# Mutating a minibinder against a Cro/C1-type helix-turn-helix protein

The target is a Cro/C1-type helix-turn-helix DNA-binding protein from Acetobacteroides, possibly just one domain of it. The site is a largely helical surface where aromatic side chains lie among charged ones.

Target sequence: MLRYNIERMILMRGHTDPKSYLKRMGYTRYVISHLLAKPRHLDITYLERFCHELRCTPNELMEWIPSESEPIEDNHPLTKLRRNGLSTPVYSALLSVPAEKLDEAVAYLQQLGEKE

The starting binder, a 91-residue minibinder: SESERLRRLLEVAQARLRAARGLPPPERAAVLRELQERLFDFYVRSSPPVQPIVGRALDFIDDLLAEPDGFSADQVDREFARLEAAIARLQ

The binder docks through its second and third helices. Its Gln36, Phe40 and Leu58 gather around target Tyr30, its Tyr43 and Val44 meet target Tyr46, and its Asp59 and Asp63 engage target Arg29. All structures and binding changes here are computed, and none has been checked by measurement.

## Round 1: Gln51Asn + Asp59Ser

Gln51Asn + Asp59Ser is predicted to impair binding and is dropped. In the binder's third helix, Gln51 only grazes target Tyr46 and Arg49, whereas Asp59 lies against target Arg29 and hydrogen-bonds to the backbone of Tyr30. Losing that carboxylate may be the greater cost, but the variant has no reliable pose and the mutations are not tested separately.

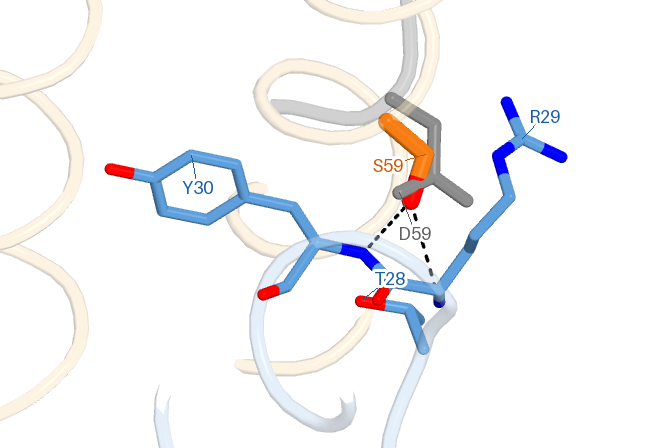
Asp59Ser near target Thr28, Arg29 and Tyr30, with the old side chain gray, the new one orange and target residues blue. In every panel, a dashed line is a polar contact in that particular model; some don't hold up in repeat predictions, and the text doesn't count them.

## Round 2: Phe40Ile + Leu58Lys

Phe40Ile + Leu58Lys is computed to be unfavorable and is set aside. Binder Phe40 spans target Tyr30, Val31 and His34 from the second helix, while Leu58 meets Tyr30 from the third. The variant cannot be placed confidently; either the lost ring or a charge in this nonpolar cluster could be responsible.

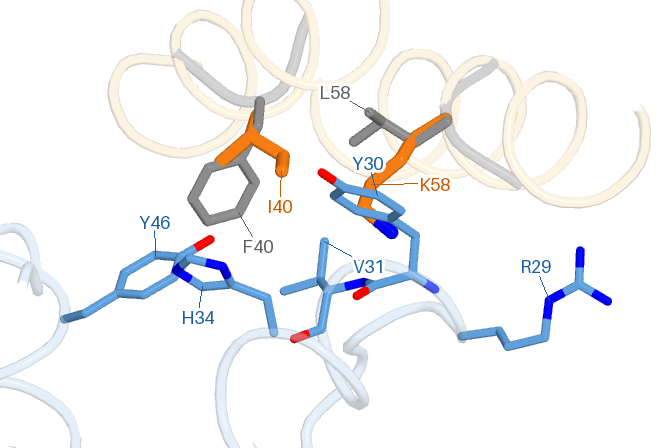
Phe40Ile + Leu58Lys laid onto the earlier pose, near target Arg29, Tyr30, Val31, His34 and Tyr46.

## Round 3: Val44Gln

Val44Gln is predicted to improve binding and becomes the best design so far. Like valine, the glutamine rests against target Asp43 and Tyr46, but it also hydrogen-bonds to the Asp43 backbone. The benefit could come from that bond or from the longer side chain's reach.

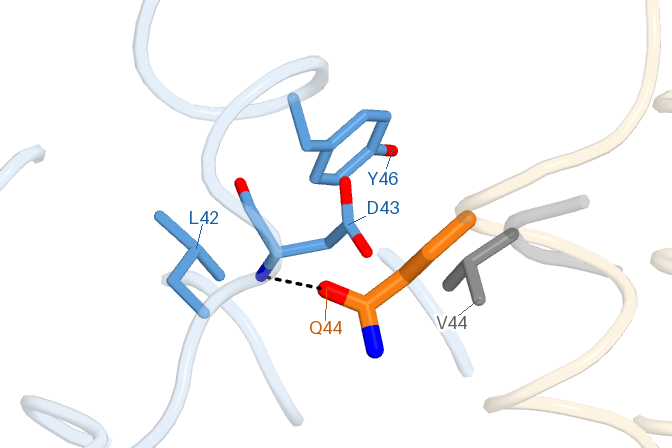
Val44Gln beside target Leu42, Asp43 and Tyr46.

## Round 4: Gln36Lys

Gln36Lys is predicted to destabilize the complex and is not kept. Binder Gln36 leans on target Tyr30, and with lysine the docking becomes uncertain. A positive charge may be unwelcome so near target Arg29.

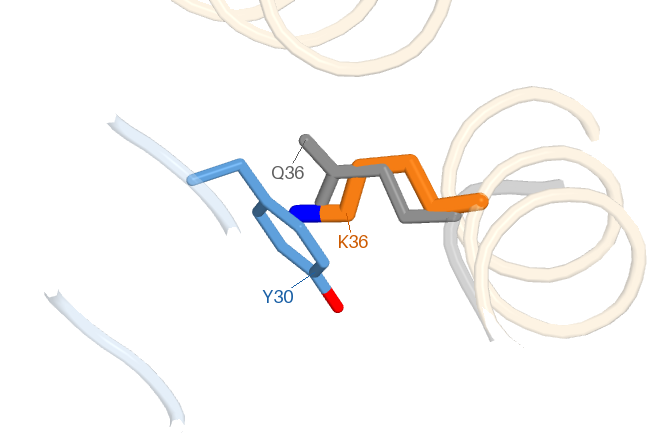
Gln36Lys beside target Tyr30.

## Round 5: Asp63Glu

Asp63Glu is computed to be unfavorable, so aspartate stays. Binder Asp63 forms a salt bridge with target Arg29, which glutamate hardly reaches. Binder Asp62 also loses its salt bridge to that arginine, and Asp59 a backbone hydrogen bond. The charge is unchanged, so the extra methylene probably upsets the local geometry.

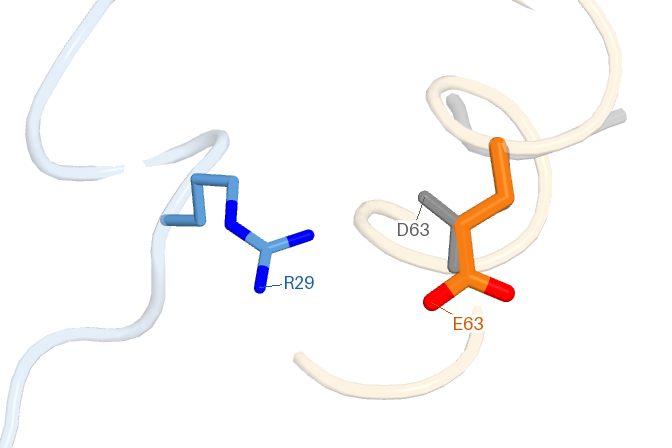
Asp63Glu beside target Arg29.

## Round 6: Phe40Lys

Phe40Lys is predicted to impair binding severely and is discarded. The binder gives up the ring covering target Tyr30, Val31 and His34, and no dependable pose emerges. A flexible, charged chain is presumably a poor substitute on this largely nonpolar patch.

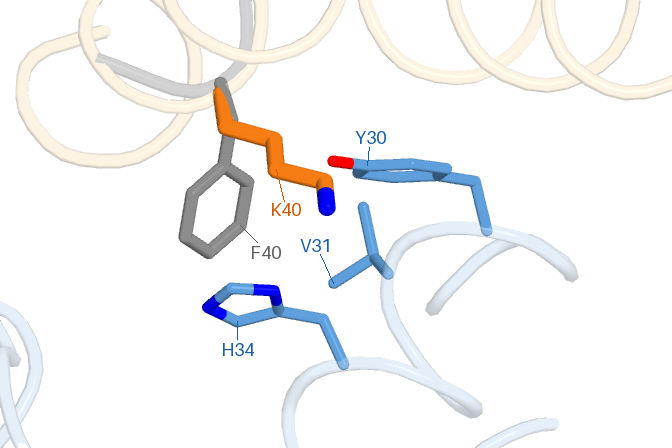
Phe40Lys laid onto the earlier pose, near target Tyr30, Val31 and His34.

## Round 7: Tyr43His

Tyr43His is computed to be about neutral and is not adopted. Histidine keeps the tyrosine's contacts with target Val31 and Tyr46, touches Tyr27 and hydrogen-bonds to Tyr46. Binder Gly55 also gains a backbone hydrogen bond to target Thr28. These additions may merely offset the smaller ring.

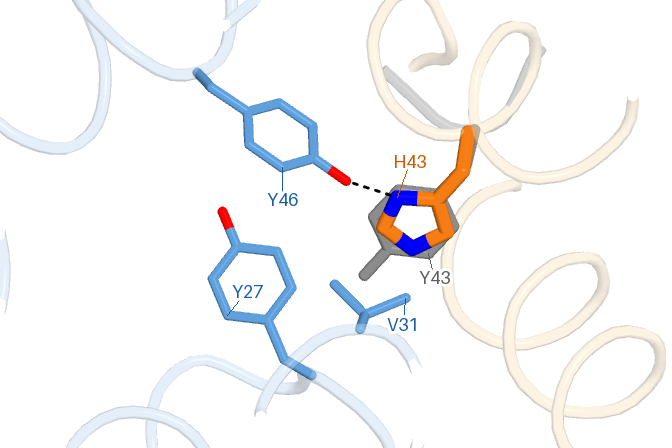
Tyr43His among target Tyr27, Val31 and Tyr46.

## Round 8: Pro48Arg + Asp62Trp

Pro48Arg + Asp62Trp is predicted to stabilize the complex, and both mutations join Gln44 in the best design so far. Binder position 62 trades its salt bridge with target Arg29 for packing against Arg29, Tyr30 and Ser33, while Asp59 loses its backbone hydrogen bond to Arg29. Binder Pro48 has no steady contact, and its replacement sits near the like charge of target Arg49. The new packing is a tempting explanation, but this round cannot apportion credit.

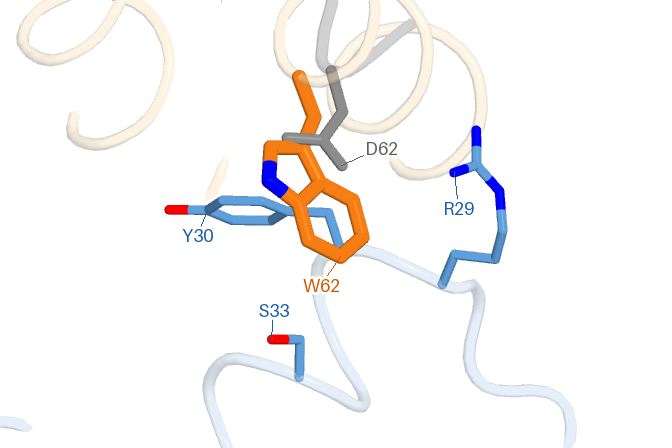
Asp62Trp against target Arg29, Tyr30 and Ser33.

## Round 9: Tyr43Trp

Tyr43Trp is predicted to improve binding greatly and is carried forward. Tryptophan touches the same target residues as tyrosine does in this design, Tyr27, Val31 and Tyr46, so its broader ring probably fills the space between them more completely. Nearby, binder Ser46 gains a backbone hydrogen bond to target Arg49, and binder Arg48 settles against that arginine.

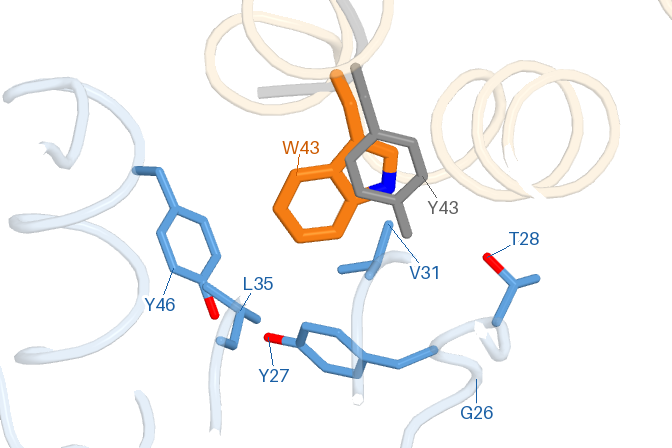
Tyr43Trp amid target Gly26, Tyr27, Thr28, Val31, Leu35 and Tyr46.

## Round 10: Arg45Tyr

Arg45Tyr is computed to be strongly unfavorable and is dropped. Tyrosine still touches target Asp43 but cannot reproduce the arginine's salt bridge. Binder Gln51 gains a hydrogen bond to target Tyr46, yet the bond from binder Ser46 to target Arg49 disappears, as does a salt bridge from binder Arg48 to target Glu53. A bulky, uncharged ring seems to unsettle this whole edge.

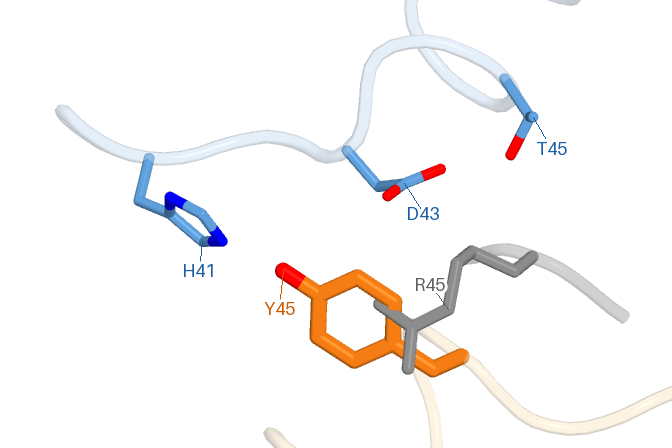
Arg45Tyr near target His41, Asp43 and Thr45.

## Round 11: Trp62Glu

Trp62Glu leaves predicted binding essentially unchanged, and tryptophan stays. Glutamate gives up the packing on target Arg29 and Ser33 and just brushes Tyr30, while binder Asp59 recovers its backbone hydrogen bond to Arg29. The indole therefore looks dispensable, which cautions against crediting it with the gain in round 8.

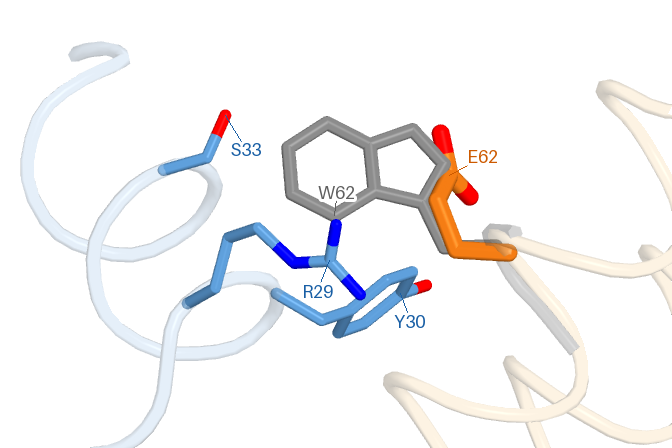
Trp62Glu near target Arg29, Tyr30 and Ser33.

## Round 12: Ser46Gly

Ser46Gly is computed to be neutral and is not taken up. This residue, in the loop between the binder's second and third helices, hydrogen-bonds to target Arg49 through its backbone. Glycine does the same, so the serine side chain appears to add little.

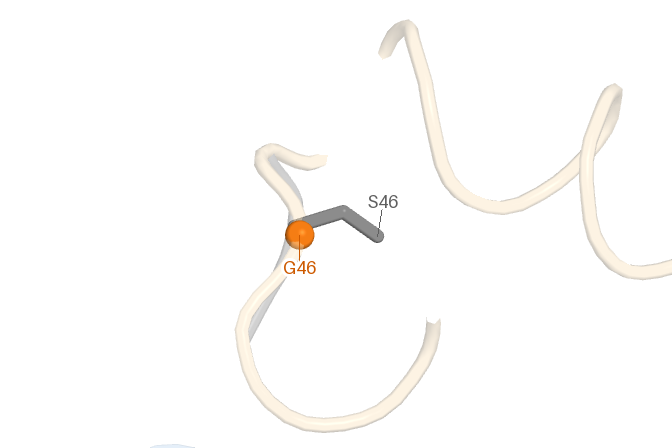
Ser46Gly, with no target residue close enough to be drawn.

## Round 13: Trp43Tyr + Asp63Glu

Trp43Tyr + Asp63Glu is predicted to destabilize the complex markedly, and neither is kept. Binder Tyr43 still meets target Tyr27, Val31 and Tyr46, and Glu63 this time retains the salt bridge to target Arg29. Binder Arg48 loses its packing on target Arg49, but the contacts otherwise explain little. Rounds 5 and 9 suggest that both mutations may contribute.

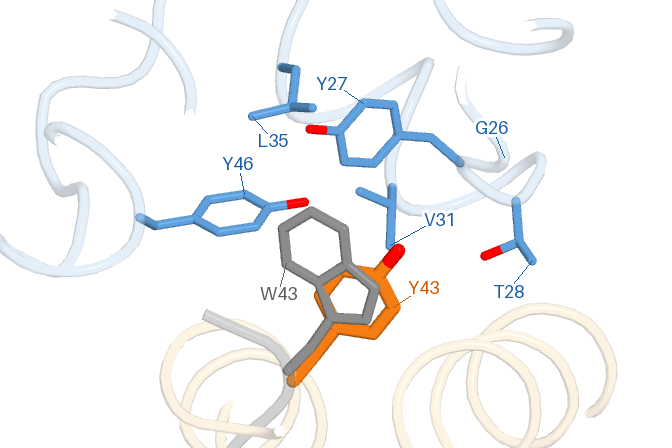
Trp43Tyr amid target Gly26, Tyr27, Thr28, Val31, Leu35 and Tyr46.

## Round 14: Leu58Trp

Leu58Trp is predicted to impair binding heavily, so leucine remains. Binder Leu58 sits against target Tyr30, and the tryptophan variant finds no convincing pose. The indole may be too large for a cluster that already includes binder Phe40.

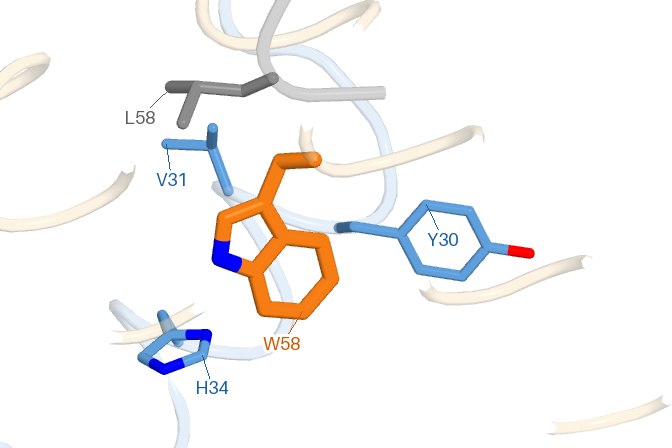
Leu58Trp near target Tyr30, Val31 and His34.

## Round 15: Gln44Met

Gln44Met makes little difference to predicted binding, and glutamine stays. Methionine preserves the packing on target Leu42, Asp43 and Tyr46 without the hydrogen bond to the Asp43 backbone, though binder Arg48 slips off target Arg49. Shape may thus matter more here than the bond.

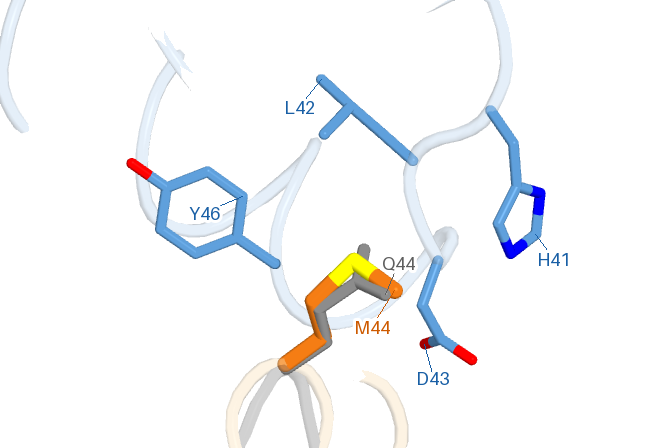
Gln44Met beside target His41, Leu42, Asp43 and Tyr46.

## Round 16: Gln44Leu

Gln44Leu is computed to be highly unfavorable and is discarded. Leucine keeps only the contact with target Tyr46, losing Leu42 and Asp43. Binder Arg45 also lets go of target Asp43, and binder Ser46 of target Arg49. Taken with valine, glutamine and methionine, this suggests that the position needs a long side chain without early branching.

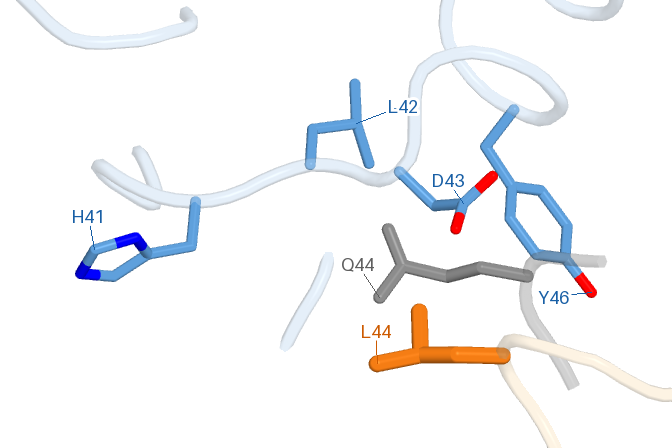
Gln44Leu near target His41, Leu42, Asp43 and Tyr46.

## Round 17: Gln36Met

Gln36Met is predicted to leave the complex about as stable and is not adopted. Methionine lies on target Tyr30 as glutamine does, although binder Phe40 loses touch with that ring. The amide is apparently not required.

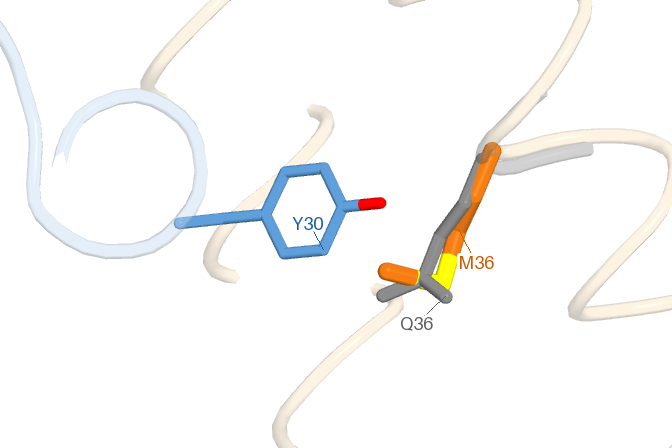
Gln36Met against target Tyr30.

## Round 18: Arg45Lys

Arg45Lys is computed to be roughly neutral, and arginine is retained. Lysine touches target Asp43 without forming the salt bridge, and binder Asp41 ends up near that like-charged residue. The lost bridge alone therefore seems unable to explain round 10; a flexible, positive side chain may be enough.

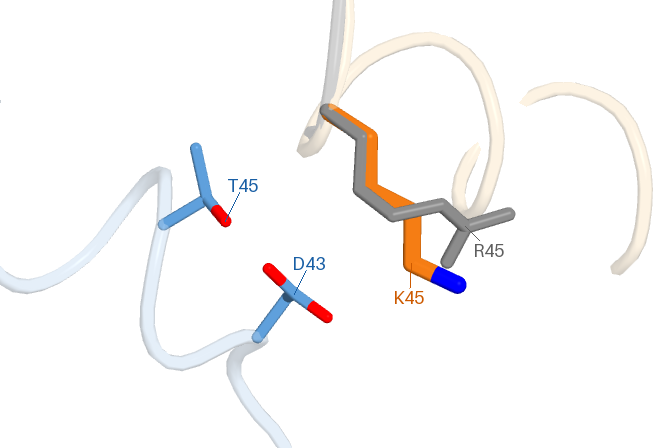
Arg45Lys near target Asp43 and Thr45.

## Round 19: Gln36His

Gln36His is predicted to destabilize the complex substantially and is dropped. Histidine still meets target Tyr30, and binder Arg48 gains a hydrogen bond to the backbone of target Met25. However, binder Phe40, Gln44 and Arg48 lose their packing on target Val31, Tyr46 and Arg49, respectively. The rigid ring may shift the binder in a way that glutamine and methionine avoid.

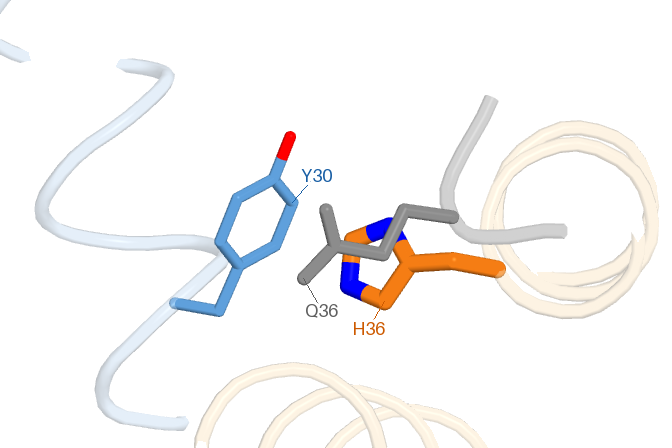
Gln36His against target Tyr30.

## The final design

The best design overall comes from round 9 and carries Tyr43Trp + Val44Gln + Pro48Arg + Asp62Trp. It is predicted to bind far better than the starting binder, with a confidently modelled interface.

Final sequence: SESERLRRLLEVAQARLRAARGLPPPERAAVLRELQERLFDFWQRSSRPVQPIVGRALDFIWDLLAEPDGFSADQVDREFARLEAAIARLQ

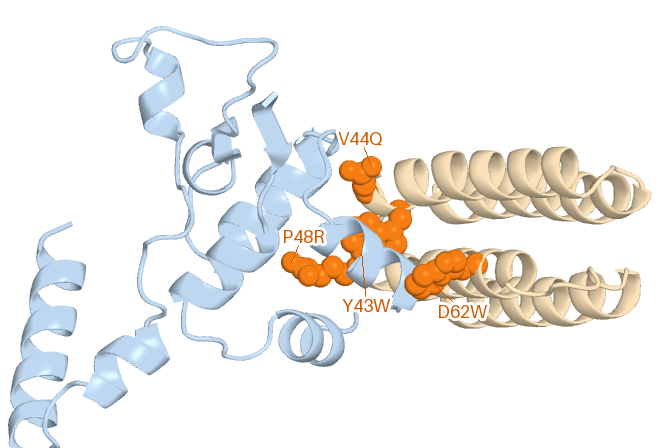
The whole final complex, with the target pale blue, the binder pale orange and side chains that differ from the start as orange spheres.

## What this target wants from a binder

The predictions favor a core of well-fitted nonpolar side chains. Binder position 43 prefers tryptophan against target Tyr27, Val31 and Tyr46. Around target Tyr30, they favor keeping binder Phe40 and Leu58, with a flexible, uncharged glutamine or methionine at 36. Lysine at 36 or 40, histidine at 36 and tryptophan at 58 are best avoided.

Beside target Asp43, binder position 44 does best with glutamine or methionine rather than valine or leucine, and 45 with arginine or lysine rather than tyrosine. Facing target Arg29, the predictions favor aspartate over glutamate at binder position 63 and, more tentatively, keeping Asp59. Binder Arg48 reaches target Arg49 and Glu53, though its own contribution is never isolated. There is more freedom at binder position 46, which works through its backbone, and at 62, where tryptophan and glutamate fare alike.